Q: An arginine sits on a loop of bacterial aspartate 1-decarboxylase, within the site a nanobody is designed to cover. Here are the sequences, both numbered sequentially rather than by an antibody scheme.

Target: MLRAFLRSKIHRATVTHVDVEYEGSLSLDEDLMTAAGLWPFERIDVWNVSNGERFSTYIIRGEKGSRQVGVYGAAGRKVKVGDIIIIAAYAYLEDDEVEFFTPKIVLMEEGNRIGRVK

Starting nanobody: QVQLVESGGGLVQPRGSLRLSCAASGFDRPALINSWYRQAPGKEREMVSTISSDGGFINYSDSVKGRFTISRDNAKNTVYLHMNSLKPEDTAVYYCNAWQGGESPWGQGTQVTVSS

The two are predicted to dock like this:
Amino acid sequence: MLRAFLRSKIHRATVTHVDVEYEGSLSLDEDLMTAAGLWPFERIDVWNVSNGERFSTYIIRGEKGSRQVGVYGAAGRKVKVGDIIIIAAYAYLEDDEVEFFTPKIVLMEEGNRIGRVK
Amino acid sequence: QVQLVESGGGLVQPRGSLRLSCAASGFDRPALINSWYRQAPGKEREMVSTISSDGGFINYSDSVKGRFTISRDNAKNTVYLHMNSLKPEDTAVYYCNAWQGGESPWGQGTQVTVSS
């Protein structure tokens, strides 16, 4: 039986820019993607701490070190610049894979600095 | 064809100041994120400063915070880096970057040399 488990979470990133006219997606600083073990075009769920909205999208790679978290297209209607968001990705595991599986958690600091990775 | 041209580099004495400019051409609209990066010989390219198109998000690396200021003039499609209190450690080629949602053009770079 396959079950969905949290694989990765970026906790409390700050939205740096929004463009509803651009193609729908979410851009992440490449350093953030590396810290979280996330790949371009990977599906993510987003939870907006500032307003309670939730949506799903996919990742595009932002420039390394830029500290960007950009939200585009229809998803841009669910966020504003400065909003605090949680980004989550899931894995599907068989029952025998569950015991040793551990999600990667990235805790953000101010200015989208990468804090503790656990 | 989009192009970024850096200017304003040169040789300067310690504690001096320089203003770098990054002029953009061929863009249909301003970049969503503009950045300055630098690379010293034998070192990895590092972020210096980042600014969003509306100016609402600005970041600096710890090594330049308090000494450098990024700004932009959307009417001129130009991004600036005002560098004050320059140190020999700031010697590097400085590159500007313009990110437009997947596209990330770079300039050719401008040399900044702070004499010892």

What is the evidence?

A: Every structure and every effect on binding is computed, not measured. Each design mutates the nanobody and is compared with the baseline, the best design so far.

Q: In CDR1, R29 forms a salt bridge with target D19, I33 rests against target H17 and Q68, and S35 grazes target S66. Does R29L+I33L+S35D favour complex formation?

A: It is strongly disfavoured in the prediction. No reliable pose emerges, and no single mutation can be blamed.

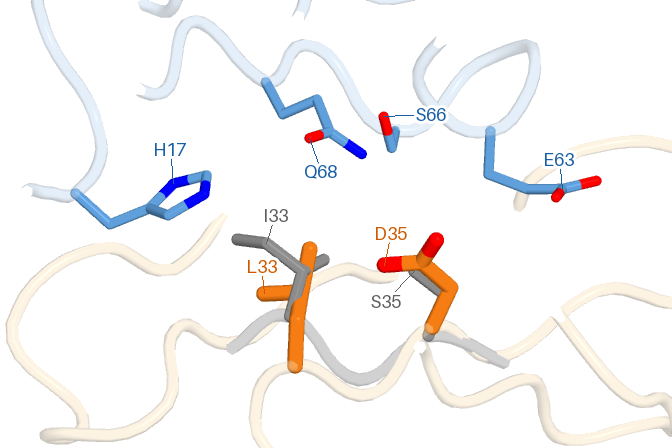
I33L and S35D overlaid on the baseline pose near target H17, E63, S66 and Q68, with old side chains gray, new ones orange and target residues blue. The close-ups each come from a single predicted structure, whose polar contacts are dashed; a bond that most other predictions lack is treated as absent in the text.

Q: Does R29G alone, at that salt bridge, enhance affinity?

A: No, predicted affinity is diminished. Glycine makes no steady contact, and binder N59 also loses its hydrogen bond to target R67. The charge pair with D19 probably helps anchor CDR1.

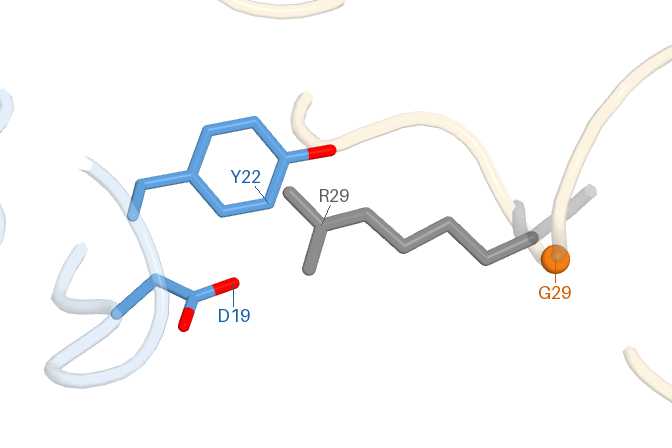
R29G beside target D19 and Y22.

Q: N59 in CDR2 touches target R67 and G111, hydrogen bonding to both. How does N59S rank against the baseline?

A: The variant appears far stronger in the model and becomes the baseline. Serine keeps both bonds, and binder W99 gains hydrogen bonds to target Q68 and Y72. The shorter side chain may let the whole face settle better.

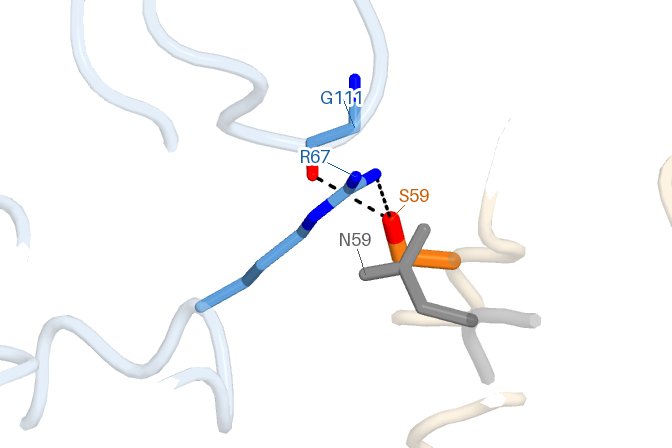
N59S with target R67 and G111.

Q: Binder T50 bonds to the backbone of target S66, which S35 skims. Does S35R+T50P+S59Y leave affinity intact?

A: No, predicted affinity drops steeply, with no dependable pose. Proline removes a hydroxyl and the other mutations add bulk, but their effects cannot be separated.

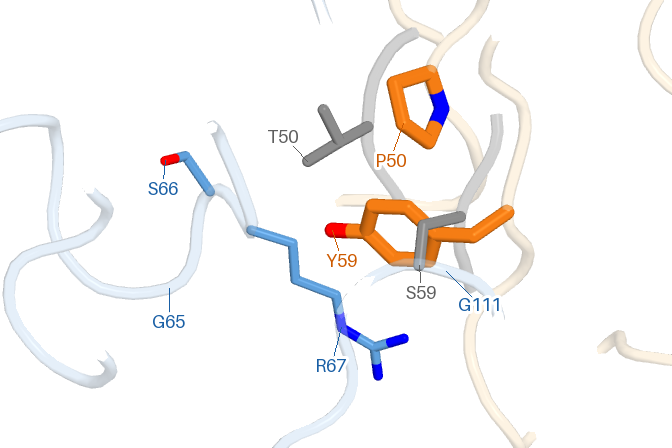
S59Y and T50P near target G65, S66, R67 and G111.

Q: I33 now leans only on target H17. Is binding favoured by I33A?

A: It is predicted to be heavily disfavoured. Alanine scarcely reaches H17, suggesting that this position needs a larger nonpolar group to cover the ring.

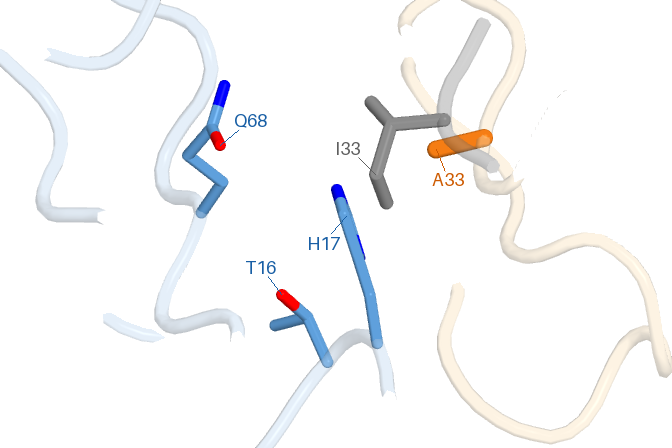
I33A with target T16, H17 and Q68.

Q: In CDR2, G56 brushes target V81, and F57 lies across target T14, T16, G111 and N112. Does I33T+G56Y+F57I improve affinity?

A: No, computed affinity is greatly diminished, and the nanobody finds no convincing placement. With three contacts altered together, the cause stays open.

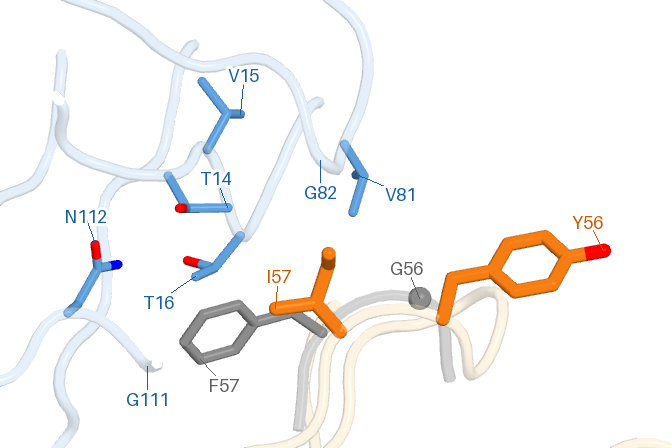
F57I and G56Y near target T14, T16, V81, G111 and N112.

Q: S59 bonds to target R67 and the G111 backbone. Which binds more strongly, S59P or the baseline?

A: The baseline, by prediction. Proline touches R67 but makes neither hydrogen bond, so compactness without a polar group seems insufficient.

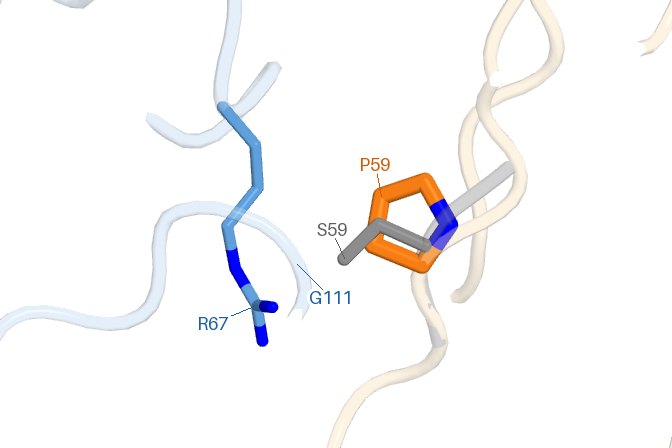
S59P with target R67 and G111.

Q: L32 in CDR1 contacts target H17 and D19. Does affinity survive L32H+I33V+S35R?

A: No, modelled affinity falls sharply and the pose is uncertain. Disturbing the nonpolar pair over H17 could be responsible, as could the added arginine.

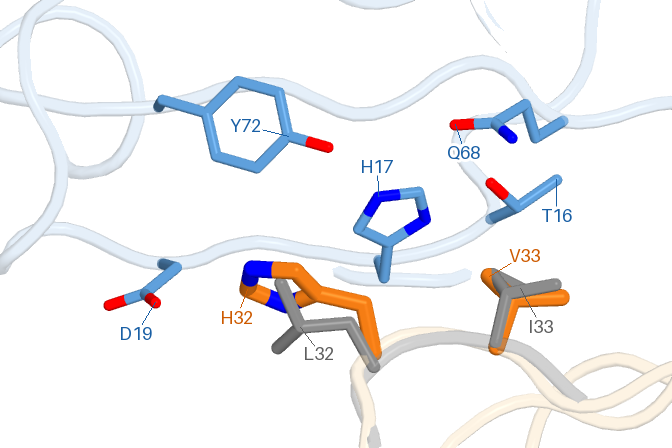
L32H and I33V overlaid on the baseline pose near target H17, D19, Q68 and Y72.

Q: Does L32V, at the same H17 and D19 contact, favour the complex?

A: The model disfavours it. Valine keeps H17 but loses D19, and binder W99 gives up its hydrogen bonds to target Q68 and Y72. Leucine's extra reach apparently matters.

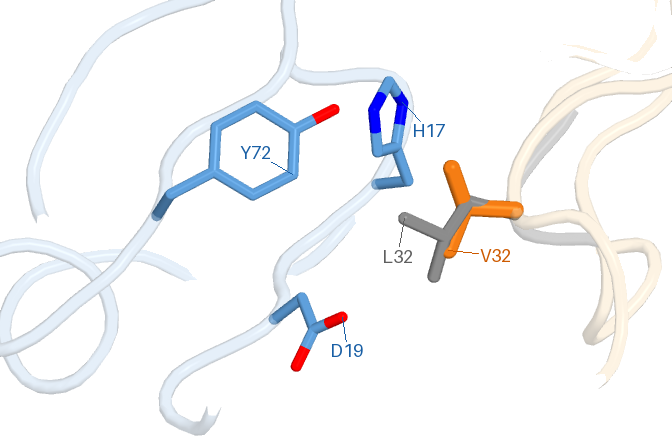
L32V with target H17, D19 and Y72.

Q: Back at the serine bonding to target R67 and G111, does S59R enhance affinity?

A: No, predicted affinity is much lower, without a credible pose. A long, positive side chain may both crowd and repel R67.

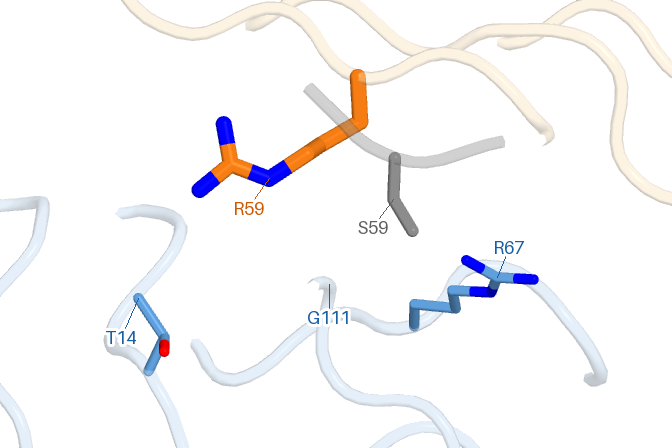
S59R near target T14, R67 and G111.

Q: G56 only just meets target V81. Where does G56I rank?

A: The baseline is predicted to bind far more strongly, and the variant has no settled pose. Perhaps space is tight, or the loop needs glycine's backbone freedom.

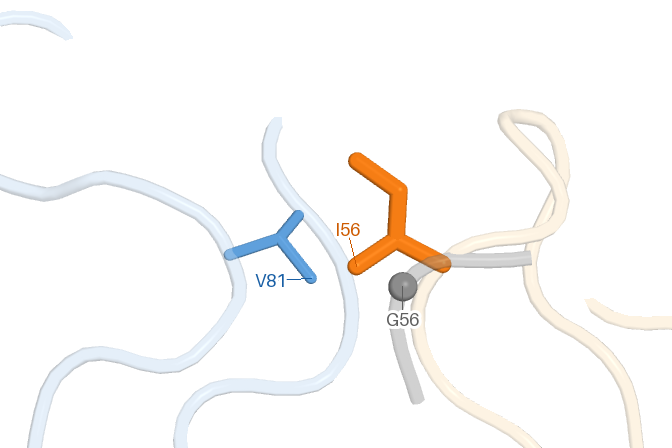
G56I beside target V81.

Q: N97 in CDR3 lightly touches target E63. Does N97D preserve affinity?

A: No, computed affinity plunges and no trustworthy pose remains. The shape hardly changes, so repulsion between the new carboxylate and E63 is a likely cause.

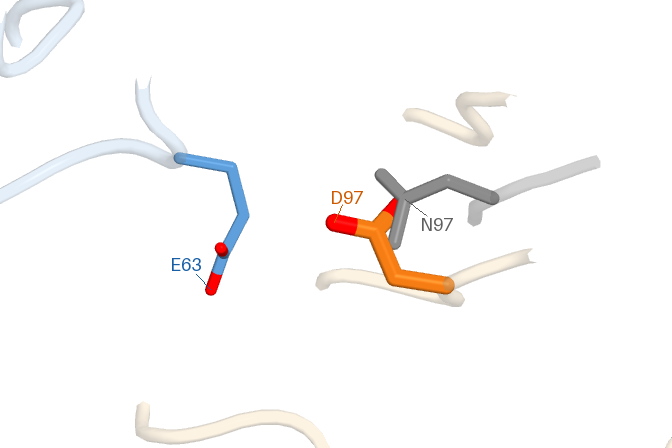
N97D beside target E63.

Q: S59D puts an acid in place of the hydroxyl bonded to target R67 and G111. Is complex formation favoured?

A: It is strongly disfavoured in the model. Aspartate forms a salt bridge with R67 but loses G111, and binder T50 loses its bond to target S66. The charge pair apparently cannot repay those losses.

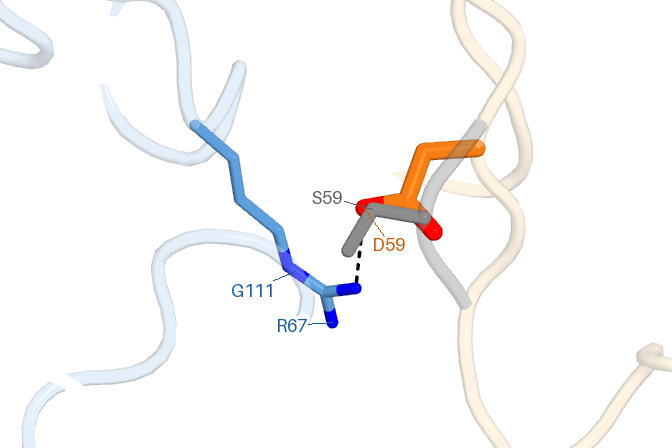
S59D with target R67 and G111.

Q: I33 sits against target H17. Does I33L on its own raise affinity?

A: Yes, predicted affinity is enhanced, and this becomes the baseline. Leucine touches both H17 and Q68, perhaps because it branches farther from the backbone. The first design also contained it, so a combination can conceal a useful mutation.

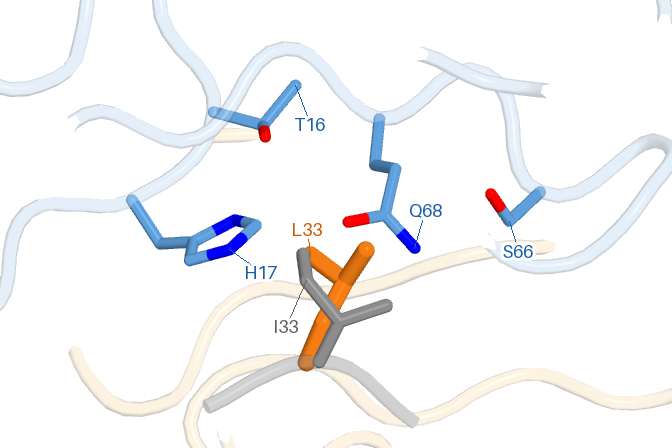
I33L with target T16, H17, S66 and Q68.

Q: S52 in CDR2 has glancing contact with target T16 and V81. How does S52L compare?

A: The baseline looks far stronger in the prediction, which cannot place the variant reliably. Leucine may be too bulky or too nonpolar for this spot.

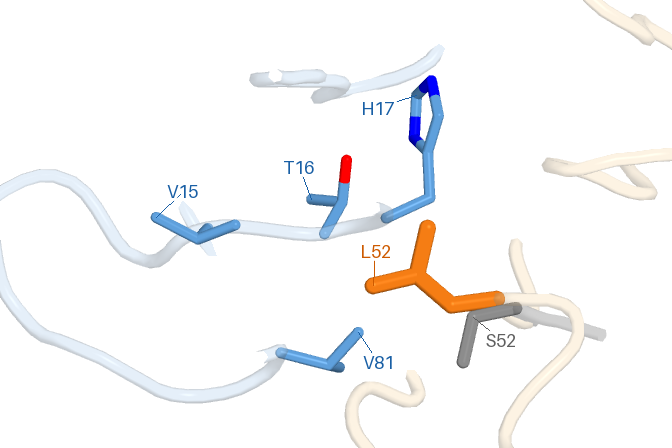
S52L overlaid on the baseline pose near target V15, T16, H17 and V81.

Q: F57 covers target T14, T16, G111 and N112. Is affinity intact with F57Y?

A: No, predicted affinity drops a long way. Tyrosine keeps only T14 and T16, while binder T50 and S59 lose their bonds to target S66 and R67. The added hydroxyl may nudge CDR2 out of position.

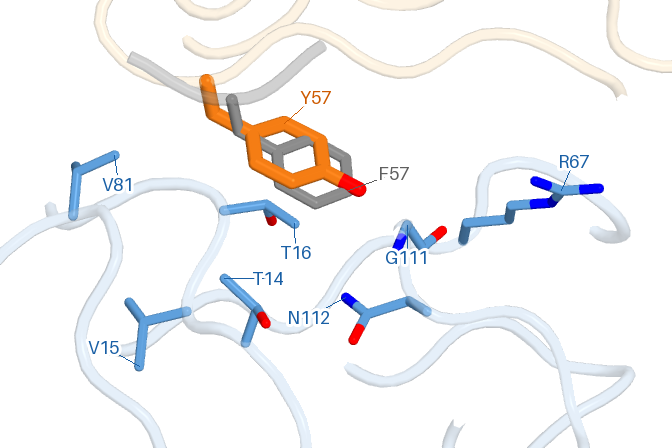
F57Y near target T14, T16, R67, G111 and N112.

Q: S52 skims target T16 and V81. In CDR3, Q100 has no steady contact and the G101 backbone bonds to target Y22. Does S52N+Q100N+G101P favour the complex?

A: It is favoured in the model, and all three carry into the baseline. N52 hydrogen bonds to the T16 backbone and N100 to Y22, while P101 nestles against target Y22, I60 and Y72. Proline may also stiffen the loop, but this design cannot apportion credit.

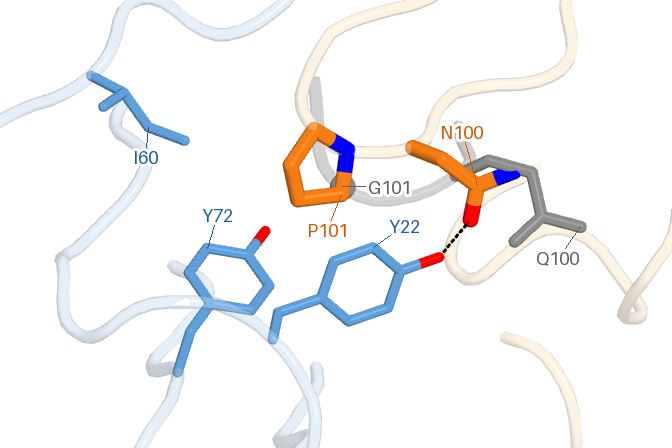
G101P and Q100N with target Y22, I60 and Y72.

Q: R29 still pairs with target D19, S35 grazes target S66, and F57 covers target T14, T16 and G111. Does R29V+S35H+F57Q enhance affinity?

A: No, expected affinity is severely diminished, with no firm pose. Losing the salt bridge and the aromatic ring plausibly contributes, though histidine's role is unknown.

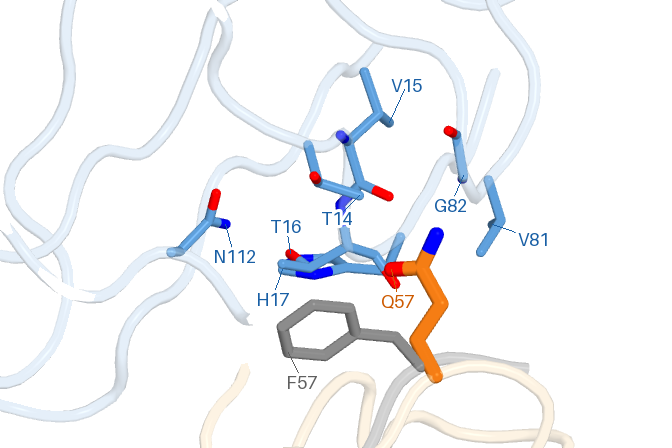
F57Q overlaid on the baseline pose near target T14, T16, H17, V81 and N112.

Q: N100 hydrogen bonds to target Y22. Which is stronger, N100Q or the baseline?

A: Neither; they look equivalent in the prediction, so the baseline stays. Glutamine makes the same bond. This suggests the earlier gain comes from S52N, G101P or both.

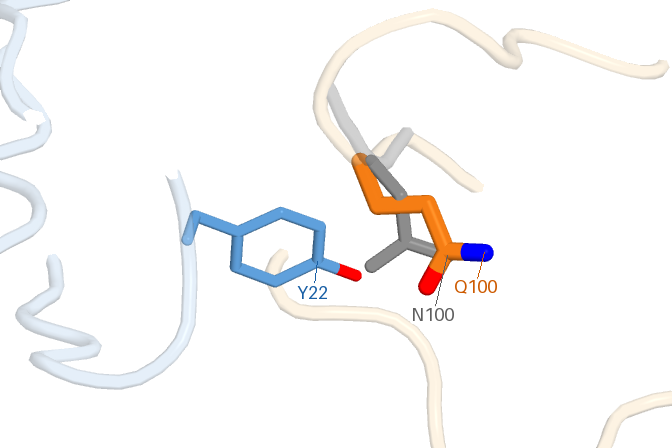
N100Q beside target Y22.

Q: Which design is best overall?

A: The one carrying I33L+S52N+N59S+Q100N+G101P, with a confidently modelled interface and far stronger predicted binding than the start.

Its sequence: QVQLVESGGGLVQPRGSLRLSCAASGFDRPALLNSWYRQAPGKEREMVSTINSDGGFISYSDSVKGRFTISRDNAKNTVYLHMNSLKPEDTAVYYCNAWNPGESPWGQGTQVTVSS

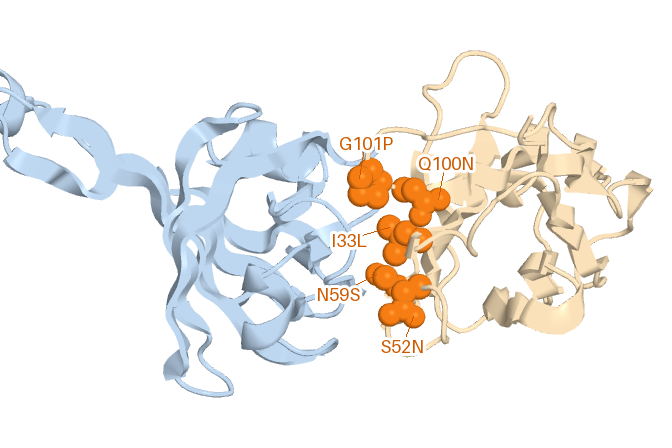
The final complex, with the target pale blue, the nanobody pale orange and side chains that differ from the start as orange spheres.

Q: What does this target want from a binder?

A: In CDR1, the predictions favour R29 opposite target D19 and leucines at 32 and 33 over target H17. In CDR2, they favour phenylalanine at 57, glycine at 56, and a small, neutral hydrogen-bonding residue at 59, with serine the best tried against target R67 and G111. N52 and P101 are favoured together, and either amide serves at 100.

Binder W99 spreads across target I60, Q68 and Y72, framework Y37 and M47 meet the target loop from K64 to R67, and binder D62 pairs with target R113, although none is tested by mutation.

The predictions argue against shortening 32 or 33, adding a hydroxyl to F57, and putting leucine at 52, isoleucine at 56, an acid at 97, or proline or either charge at 59.